User: A loop arginine, the middle one of three in a row, marks this site on a bacterial acetyltransferase. How does an antibody Fv engage it?

Target: MNANVITADIRYTDWLISHDPHVPAHWVKRCLSAGEYIITLTDAEPAGFLRYSWFWGVIPYMDMIWVIPQYRRRGIGGLLFQRWETAMREQQATQLMTSSVADEKEPQQFHRSNGFREAGAISFGKFQPQSEVFLIKDL

Starting Fv: VH: EVQLLESGGGLVQPGGSLRLSCAASGFTFSSYIMSWVRQAPGKGLEWVSAINDDGSYTYYADSVKGRFTISRDNSKNTLYLQMNSLRAEDTAVYYCARDLYNKNTNDELWGRGTLVTVSS VL: QSVLTQPPSVSAAPGQKVTISCSGSSSYFLMLEISWYQQLPGTAPKLLIYDNNKRASGIPDRFSGSKSGTSATLGITGLQTGDEADYYCGTSDGYSDSDVFGGGTKLTVL

Computed backbone of the complex, before any changes:
Amino acid sequence: MNANVITADIRYTDWLISHDPHVPAHWVKRCLSAGEYIITLTDAEPAGFLRYSWFWGVIPYMDMIWVIPQYRRRGIGGLLFQRWETAMREQQATQLMTSSVADEKEPQQFHRSNGFREAGAISFGKFQPQSEVFLIKDL
Amino acid sequence: EVQLLESGGGLVQPGGSLRLSCAASGFTFSSYIMSWVRQAPGKGLEWVSAINDDGSYTYYADSVKGRFTISRDNSKNTLYLQMNSLRAEDTAVYYCARDLYNKNTNDELWGRGTLVTVSS
Amino acid sequence: QSVLTQPPSVSAAPGQKVTISCSGSSSYFLMLEISWYQQLPGTAPKLLIYDNNKRASGIPDRFSGSKSGTSATLGITGLQTGDEADYYCGTSDGYSDSDVFGGGTKLTVL
């Protein structure tokens, strides 16, 4: 199985809309136009994605990372993260950021295994009843 | 005939060790992700560990991390679970399972299980 | 405690339809692909449904699966006494690459 990691372009719009349901289609398109989706191709088929943004315009923020079930337990999640970290270092980033809901232990454990540490929590009140835990990794 | 057969269960004292084996036959073992799933008497299913096809990636439930080690020998078509520092809560039937997601199959195959009892 | 919540038991008469629910408490449940397993007394689990709504090989079409929002459902029509079993929902967690099971539902056919 050959895994290749690329910055996604417009060819992957429909696949990303169907596999990244937490954002509306217009936001998927916006992220694509900004080069803010990284995807893994396995045997020329999309297997996973990482969507990111720039917190305050300067801190790369991992918004979402996901591997579809058919390709799990093959190191693809780690590969996506490692390639993103490398790309952000090449863009002179000195810190990475991500977050997860306080009650979601598995995302937090994944982030810690990739070198993130907790940096605080934010309560969004009505918008999200559970606190959001923010994590950072110094590069 | 496609089969998974677990062995190596038994009675062990807390703090002891056991090694479980799972013999695979009737399919290309080296092409599959394999898992261990356990079930305490009268309780539900609990995933324990998984290993990818060539053994380069291993995964563990938090409850067993640092105490259990999954491995495989593809030349012998055998999956292993080394269980150290056993506790009473590790008492369960341990099932060997073949992962559902393979390009040529949509079946998840389970063995019959082997009982591990941790008691003083 | 399980991320996936199931009722502890359900019952229905032979020939009837029953549904068994599986629910998550978080928005990432939307990303999860839900599987369903049957465990007859004294036997290993057997896969019924995968990818929310696809039947495993050899499973009759009176078993069905669906997922909407934070809930997934196993449907069984034409209930038979041989359907009396424990039923589990499960998923592969994309963050930890672990499998997660619900607590199980005992189906009684009366």
């Amino acid at each position: 199985m050959n895994a290749n990691v690329i910055t996604a372009d417009i060819r992957y719009t429909d696949w990303l809309i169907s596999h990244d349901p937490h954002v509306p289609a217009h936001w998927v398109k916006r992220c694509l136009s900004a080069g803010e989706y990284i995807i893994t191709l396995t045997d020329a088929e999309p297997a996973g994605f990482l969507r990111y943004s720039w917190f305050w315009g300067v801190i790369p923020y991992m918004d979402m990372i996901w591997v579809i079930p058919q390709y799990r337990r093959r190191g693809i999640g780690g590969l996506l993260f490692q390639r993103w970290e490398t790309a952000m270092r090449e863009q002179q980033a000195t810190q990475l950021m991500t977050s997860s809901v306080a009650d979601e232990k598995e995302p937090q454990q994944f982030h810690r295994s990739n070198g993130f540490r907790e940096a605080g929590a934010i309560s969004f009140g009505k918008f999200q009843p559970q606190s959001e835990v923010f994590l950072i990794k110094d590069l | 005939e496609v089969q998974l057969l677990e062995s190596g269960g038994g009675l062990v004292q807390p703090g002891g060790s056991l090694r479980l084996s799972c013999a695979a036959s009737g399919f290309t073992f080296s092409s599959y992700i394999m898992s261990w799933v356990r079930q305490a008497p009268g309780k539900g299913l609990e995933w324990v560990s998984a290993i990818n096809d060539d053994g380069s990636y291993t995964y563990y439930a938090d409850s067993v991390k640092g105490r259990f080690t999954i491995s495989r020998d593809n030349s012998k078509n055998t999956l292993y679970l080394q269980m150290n520092s056993l506790r009473a809560e590790d008492t369960a039937v341990y099932y060997c399972a073949r992962d559902l997601y393979n390009k040529n199959t949509n079946d998840e195959l389970w063995g019959r299980g082997t009982l591990v009892t941790v008691s003083s | 405690q399980s991320v996936l919540t199931q009722p502890p038991s359900v019952s229905a008469a032979p020939g009837q339809k029953v549904t068994i629910s599986c629910s998550g408490s978080s928005s990432y449940f939307l990303m999860l692909e839900i599987s369903w397993y049957q465990q007859l007394p004294g036997t290993a689990p057997k896969l019924l449904i995968y990818d929310n709504n696809k039947r495993a090989s050899g499973i009759p079409d009176r078993f069905s699966g669906s997922k909407s929002g934070t809930s997934a459902t196993l449907g069984i029509t034409g209930l038979q006494t041989g359907d009396e079993a424990d039923y589990y929902c499960g998923t592969s967690d994309g963050y930890s690459d672990s499998d997660v099971f619900g607590g199980g539902t005992k189906l009684t056919v009366l």

Model: That is Arg73, initially paired with H:Asp99 and L:Asp99. H: and L: mark the heavy and light chains, each numbered sequentially; unprefixed residues are the target's. All structures and outcomes here come from computer prediction, with nothing measured in a lab.

User: What do H:D53E and H:T105G do together?

Model: Predicted binding is greatly improved, and this variant becomes the incumbent, the design to beat. In CDR-H2, H:Glu53 keeps the aspartate's salt bridge to Arg74, which H:Ile33 now also touches. H:105 makes no lasting contact either way. Longer reach or a more flexible CDR-H3 might help, but the effects can't be separated.

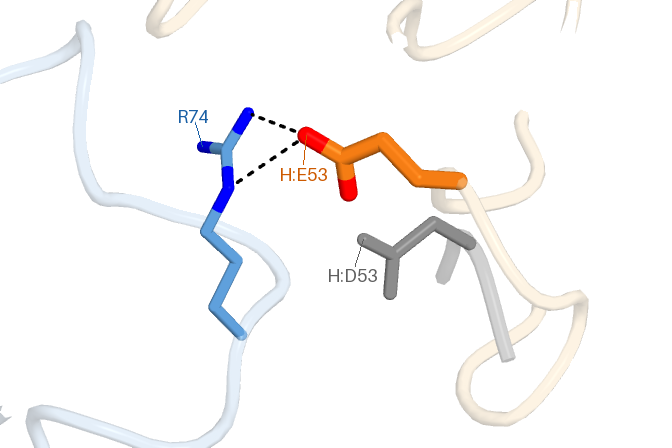
H:D53E beside Arg74, with the old side chain gray, the new one orange and target residues blue. The close-ups each come from a single predicted structure, whose polar contacts are dashed; the discussion ignores those that don't recur across predictions.

User: And L:D93S with L:Y95S, in CDR-L3?

Model: The pair comes out far behind in the prediction and is dropped. L:Ser93 removes a like charge near Glu106 and hydrogen-bonds to Arg72 through its backbone. L:Tyr95 bonded to Ile65's backbone and lay against Trp66, Glu106, Pro107 and Phe110; serine keeps only Phe110. Either replacement, or their combination, could be responsible.

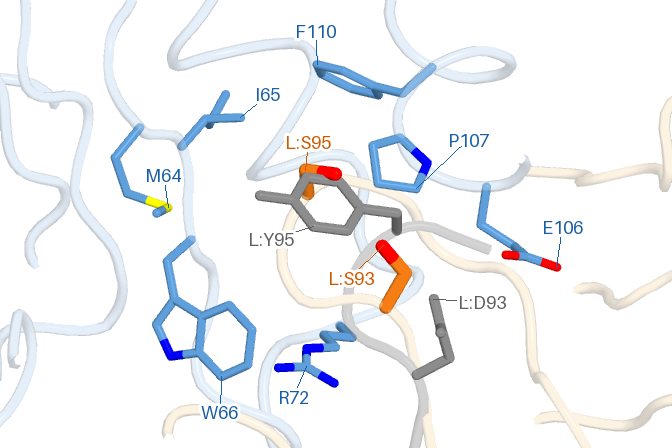
L:Y95S and L:D93S near Trp66, Arg72, Glu106 and Phe110.

User: What about L:M31L in CDR-L1?

Model: It is expected to be a weaker binder, so methionine stays. Both side chains touch Pro21, His22, Met64 and Trp66, but only methionine reaches Phe49. This largely hydrophobic patch probably suits a long, unbranched chain.

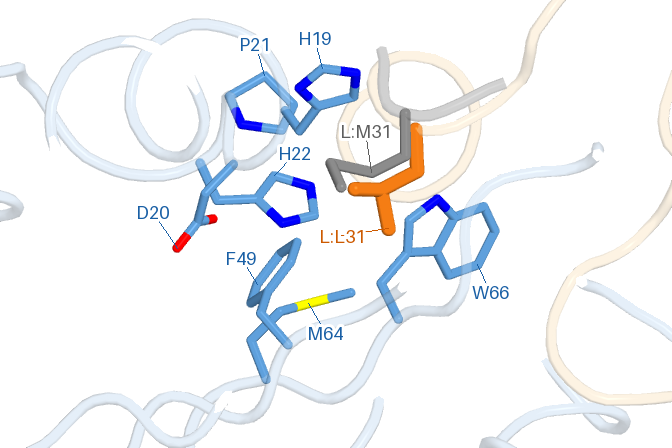
L:M31L among Pro21, His22, Phe49, Met64 and Trp66.

User: How does L:D99S fare?

Model: It underperforms in silico and is set aside. This CDR-L3 residue's salt bridge to Arg73 becomes a neutral hydrogen bond, and H:Tyr101 loses Pro69 and Gln70. The arginine seems to prefer a charged partner here.

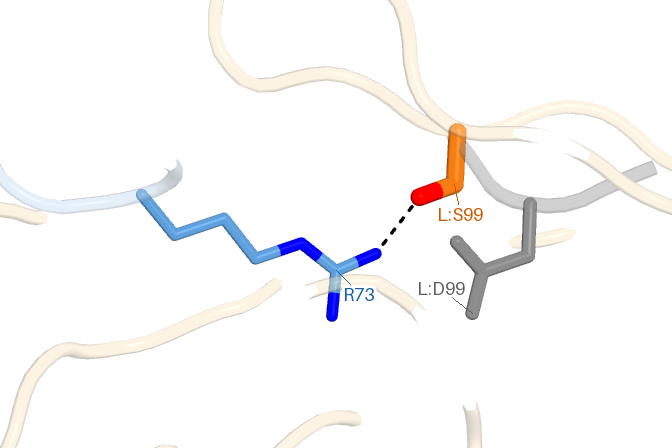
L:D99S beside Arg73.

User: What of H:Y57Q plus L:S96L?

Model: Predicted binding is reduced, and the incumbent stands. H:Tyr57 rests against Arg74 and Gly75, which glutamine only grazes. L:Leu96 keeps Glu106 and adds Gln109 and Phe110. Losing the ring may outweigh that gain, though neither replacement is isolated.

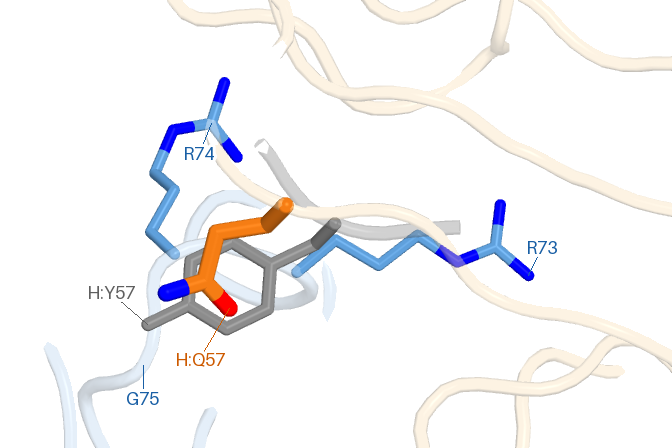
H:Y57Q near Arg73, Arg74 and Gly75.

User: And H:I33V with L:D97Q?

Model: This variant is less likely to bind, by the model, and isn't kept. The shorter H:Val33, in CDR-H1, retains Arg73 but loses Arg74. L:Gln97 adds contact with Arg72 and a bond to Arg73's backbone, yet removes a negative charge beside the arginines. Either loss could matter.

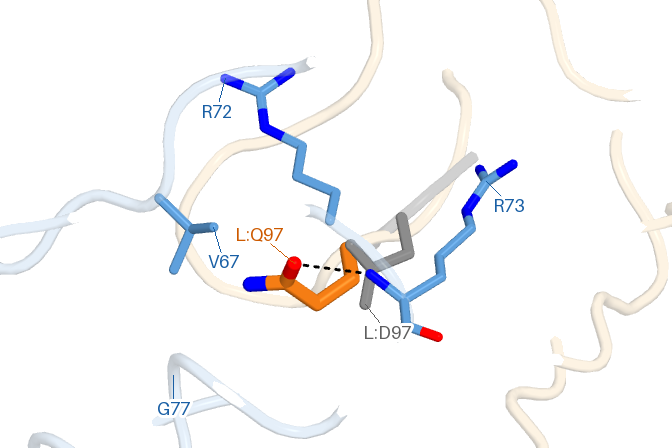
L:D97Q near Val67, Arg72 and Arg73.

User: Suppose L:Y28I accompanies L:M31L?

Model: That comes out behind in the prediction, leaving the incumbent in place. L:Tyr28 contacts Trp66, Glu104 and Pro107, whereas isoleucine merely brushes His22. Leucine again misses Phe49, and since it underperforms alone, isoleucine's share is unclear.

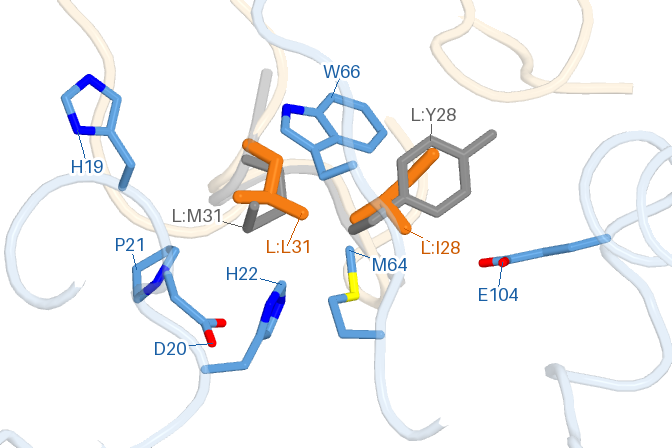
L:M31L and L:Y28I near Pro21, His22, Trp66 and Glu104.

User: What does L:Y95S do alone?

Model: It outperforms in silico and becomes the incumbent. Serine gives up the tyrosine's hydrogen bond and broad packing, touching just Ile65. Elsewhere, H:Trp47 meets Arg73, H:Tyr60 bonds to Gln109 and L:Ser25 to Asp103, so a smaller residue may let the Fv settle differently. The earlier pair's setback therefore points to L:D93S, at least alongside this serine.

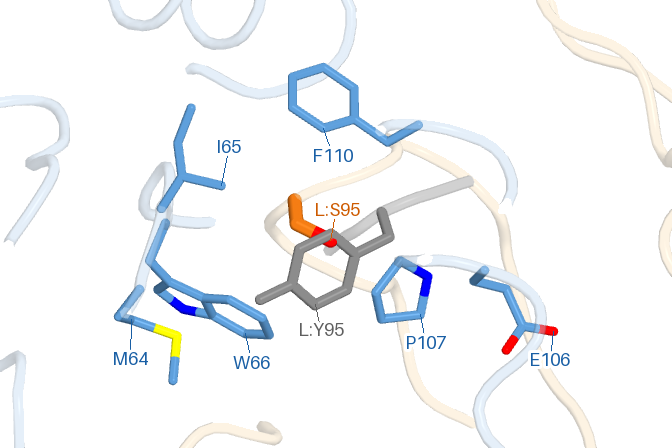
L:Y95S near Ile65, Trp66, Glu106, Pro107 and Phe110.

User: How about L:Y28N, L:L30I, L:L32M and L:S92W together?

Model: Predicted binding is improved, and all four carry forward. L:Asn28 trades wider packing for a hydrogen bond to His22, still touching Trp66. L:Ile30 and L:Met32 keep their predecessors' contacts with Pro21 and Trp66, respectively. Where serine met only Arg72, L:Trp92 spreads across Val67, Ile68, Pro69 and Arg72. That nonpolar coverage plausibly helps, but credit belongs to the group.

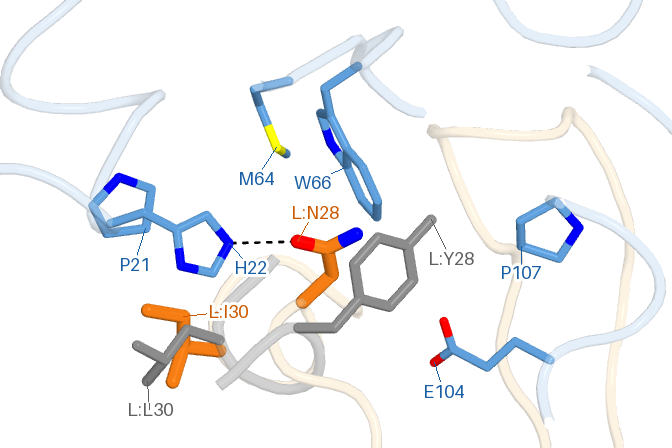
L:Y28N and L:L30I near Pro21, His22 and Trp66.

User: And L:S98T?

Model: Predicted binding is essentially unchanged, so serine remains. Both residues lie against Glu106, and the extra methyl finds no new partner.

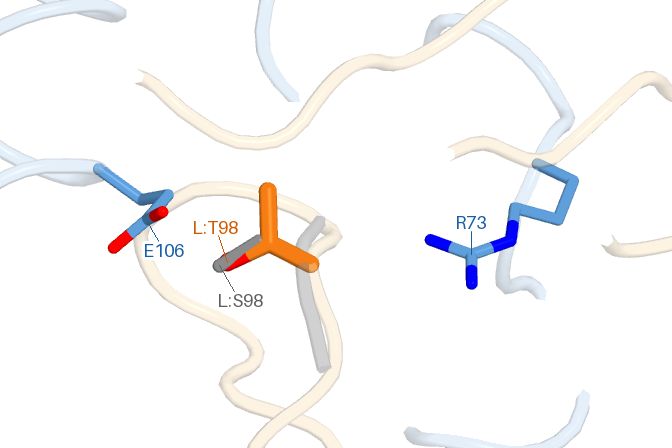
L:S98T near Arg73 and Glu106.

User: What happens with H:I33L, H:D99Y, H:Y101D and L:D97G?

Model: The variant is far less likely to bind, by the model, and is discarded. In the incumbent, H:Asp99 and H:Tyr101 engage Arg72, while H:Ile33 and L:Asp97 hold Arg73, both aspartates through salt bridges. Now the Fv sits differently: H:Leu33 and H:Tyr99 meet Ile10 and Arg11, H:Asp101 has no steady partner, and L:Gly97 skims Ser33. Removing both bridges may have unmoored it.

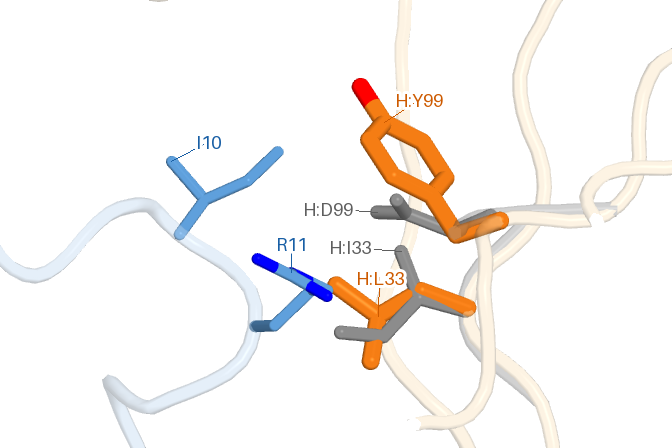
H:I33L and H:D99Y near Ile10 and Arg11, with the old binder laid onto the new pose.

User: What about H:E53F with L:D97N?

Model: It underperforms badly in silico, and the incumbent stays. The acids that paired with Arg74 and Arg73 both become neutral, a plausible cause. The model finds no reliable placement, so new contacts can't be read.

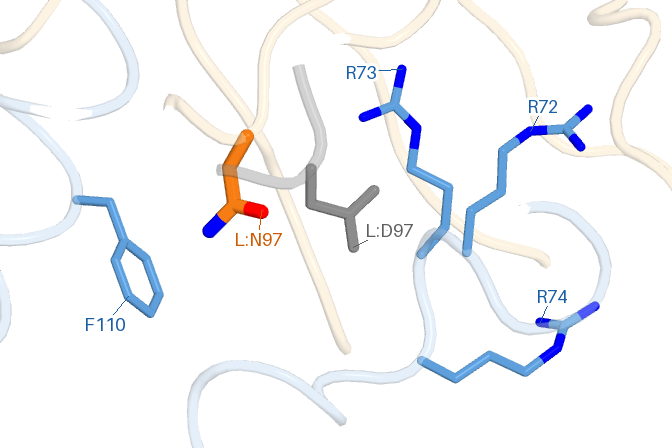
L:D97N near Arg72, Arg73 and Arg74, with the variant laid onto the earlier design's pose.

User: And L:N28I, L:M31L, L:D93I and L:S95W?

Model: This is expected to be a much weaker binder, and none is adopted. L:Ile28 loses the His22 hydrogen bond, and L:Leu31 loses Phe49 and Met64. L:Ile93, like the aspartate, hardly meets the target. L:Trp95 adds Ile65, Pro107 and Phe110 to serine's Trp66 contact, but extra packing doesn't rescue the combination.

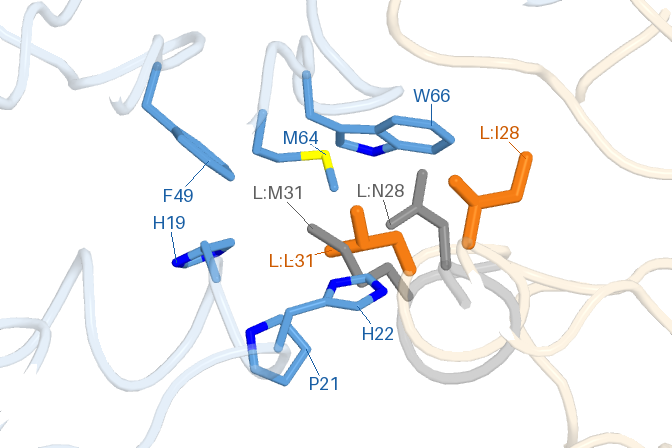
L:M31L and L:N28I near Pro21, His22, Phe49, Met64 and Trp66.

User: How do H:N52D and L:W92I fare?

Model: Predicted binding is sharply reduced, so both are left out. H:Asn52 donates a hydrogen bond to Arg73's backbone, which aspartate cannot, and the acid scarcely reaches that residue. L:Ile92 keeps Arg72 but uncovers Val67, Ile68 and Pro69. Both losses may contribute.

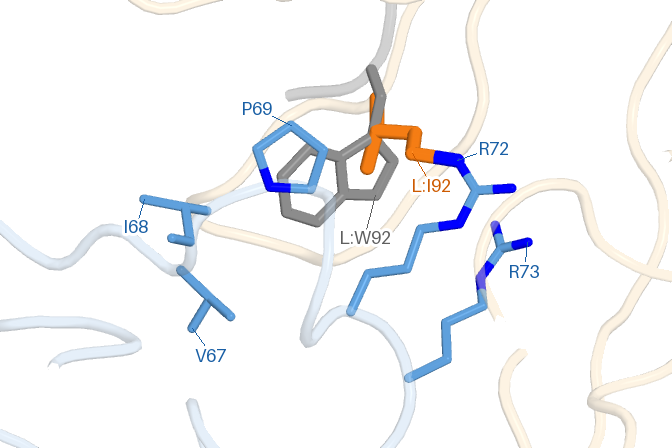
L:W92I near Val67, Ile68, Pro69 and Arg72.

User: Which design is best overall?

Model: The one carrying H:D53E, H:T105G, L:Y28N, L:L30I, L:L32M, L:S92W and L:Y95S. It comes out far ahead of the start in the prediction, with a confidently modelled interface.

Final Fv: VH: EVQLLESGGGLVQPGGSLRLSCAASGFTFSSYIMSWVRQAPGKGLEWVSAINEDGSYTYYADSVKGRFTISRDNSKNTLYLQMNSLRAEDTAVYYCARDLYNKNGNDELWGRGTLVTVSS VL: QSVLTQPPSVSAAPGQKVTISCSGSSSNFIMMEISWYQQLPGTAPKLLIYDNNKRASGIPDRFSGSKSGTSATLGITGLQTGDEADYYCGTWDGSSDSDVFGGGTKLTVL

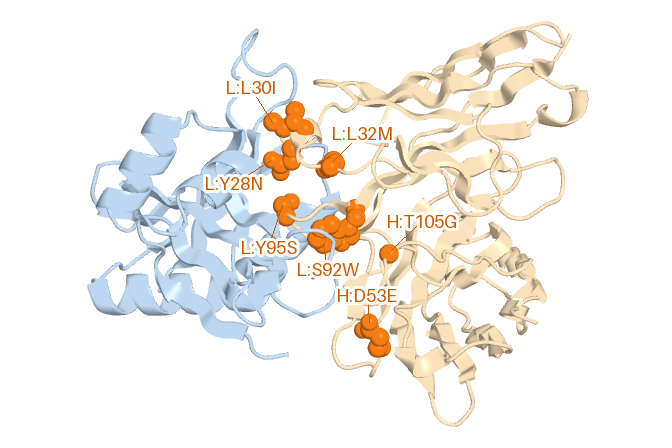
The final complex, with the target pale blue, the binder pale orange and side chains differing from the start as orange spheres.

User: So what does this target want?

Model: The predictions favor acids facing the arginine loop: H:Asp99 for Arg72, L:Asp97 and L:Asp99 for Arg73, and H:Glu53 for Arg74, supported by H:Ile33, H:Tyr57 and the donor H:Asn52. They also favor L:Met31 reaching Phe49, a small L:Ser95 beside Trp66, L:Trp92 over Val67 to Pro69, and L:Asn28 bonding to His22.

They argue against neutralizing those acids, putting leucine at L:31, or replacing L:Asp93, though its contacts don't explain why. The evidence is clearest for L:31, L:95 and L:99, each replaced alone; the rest is inferred from contacts and combined replacements.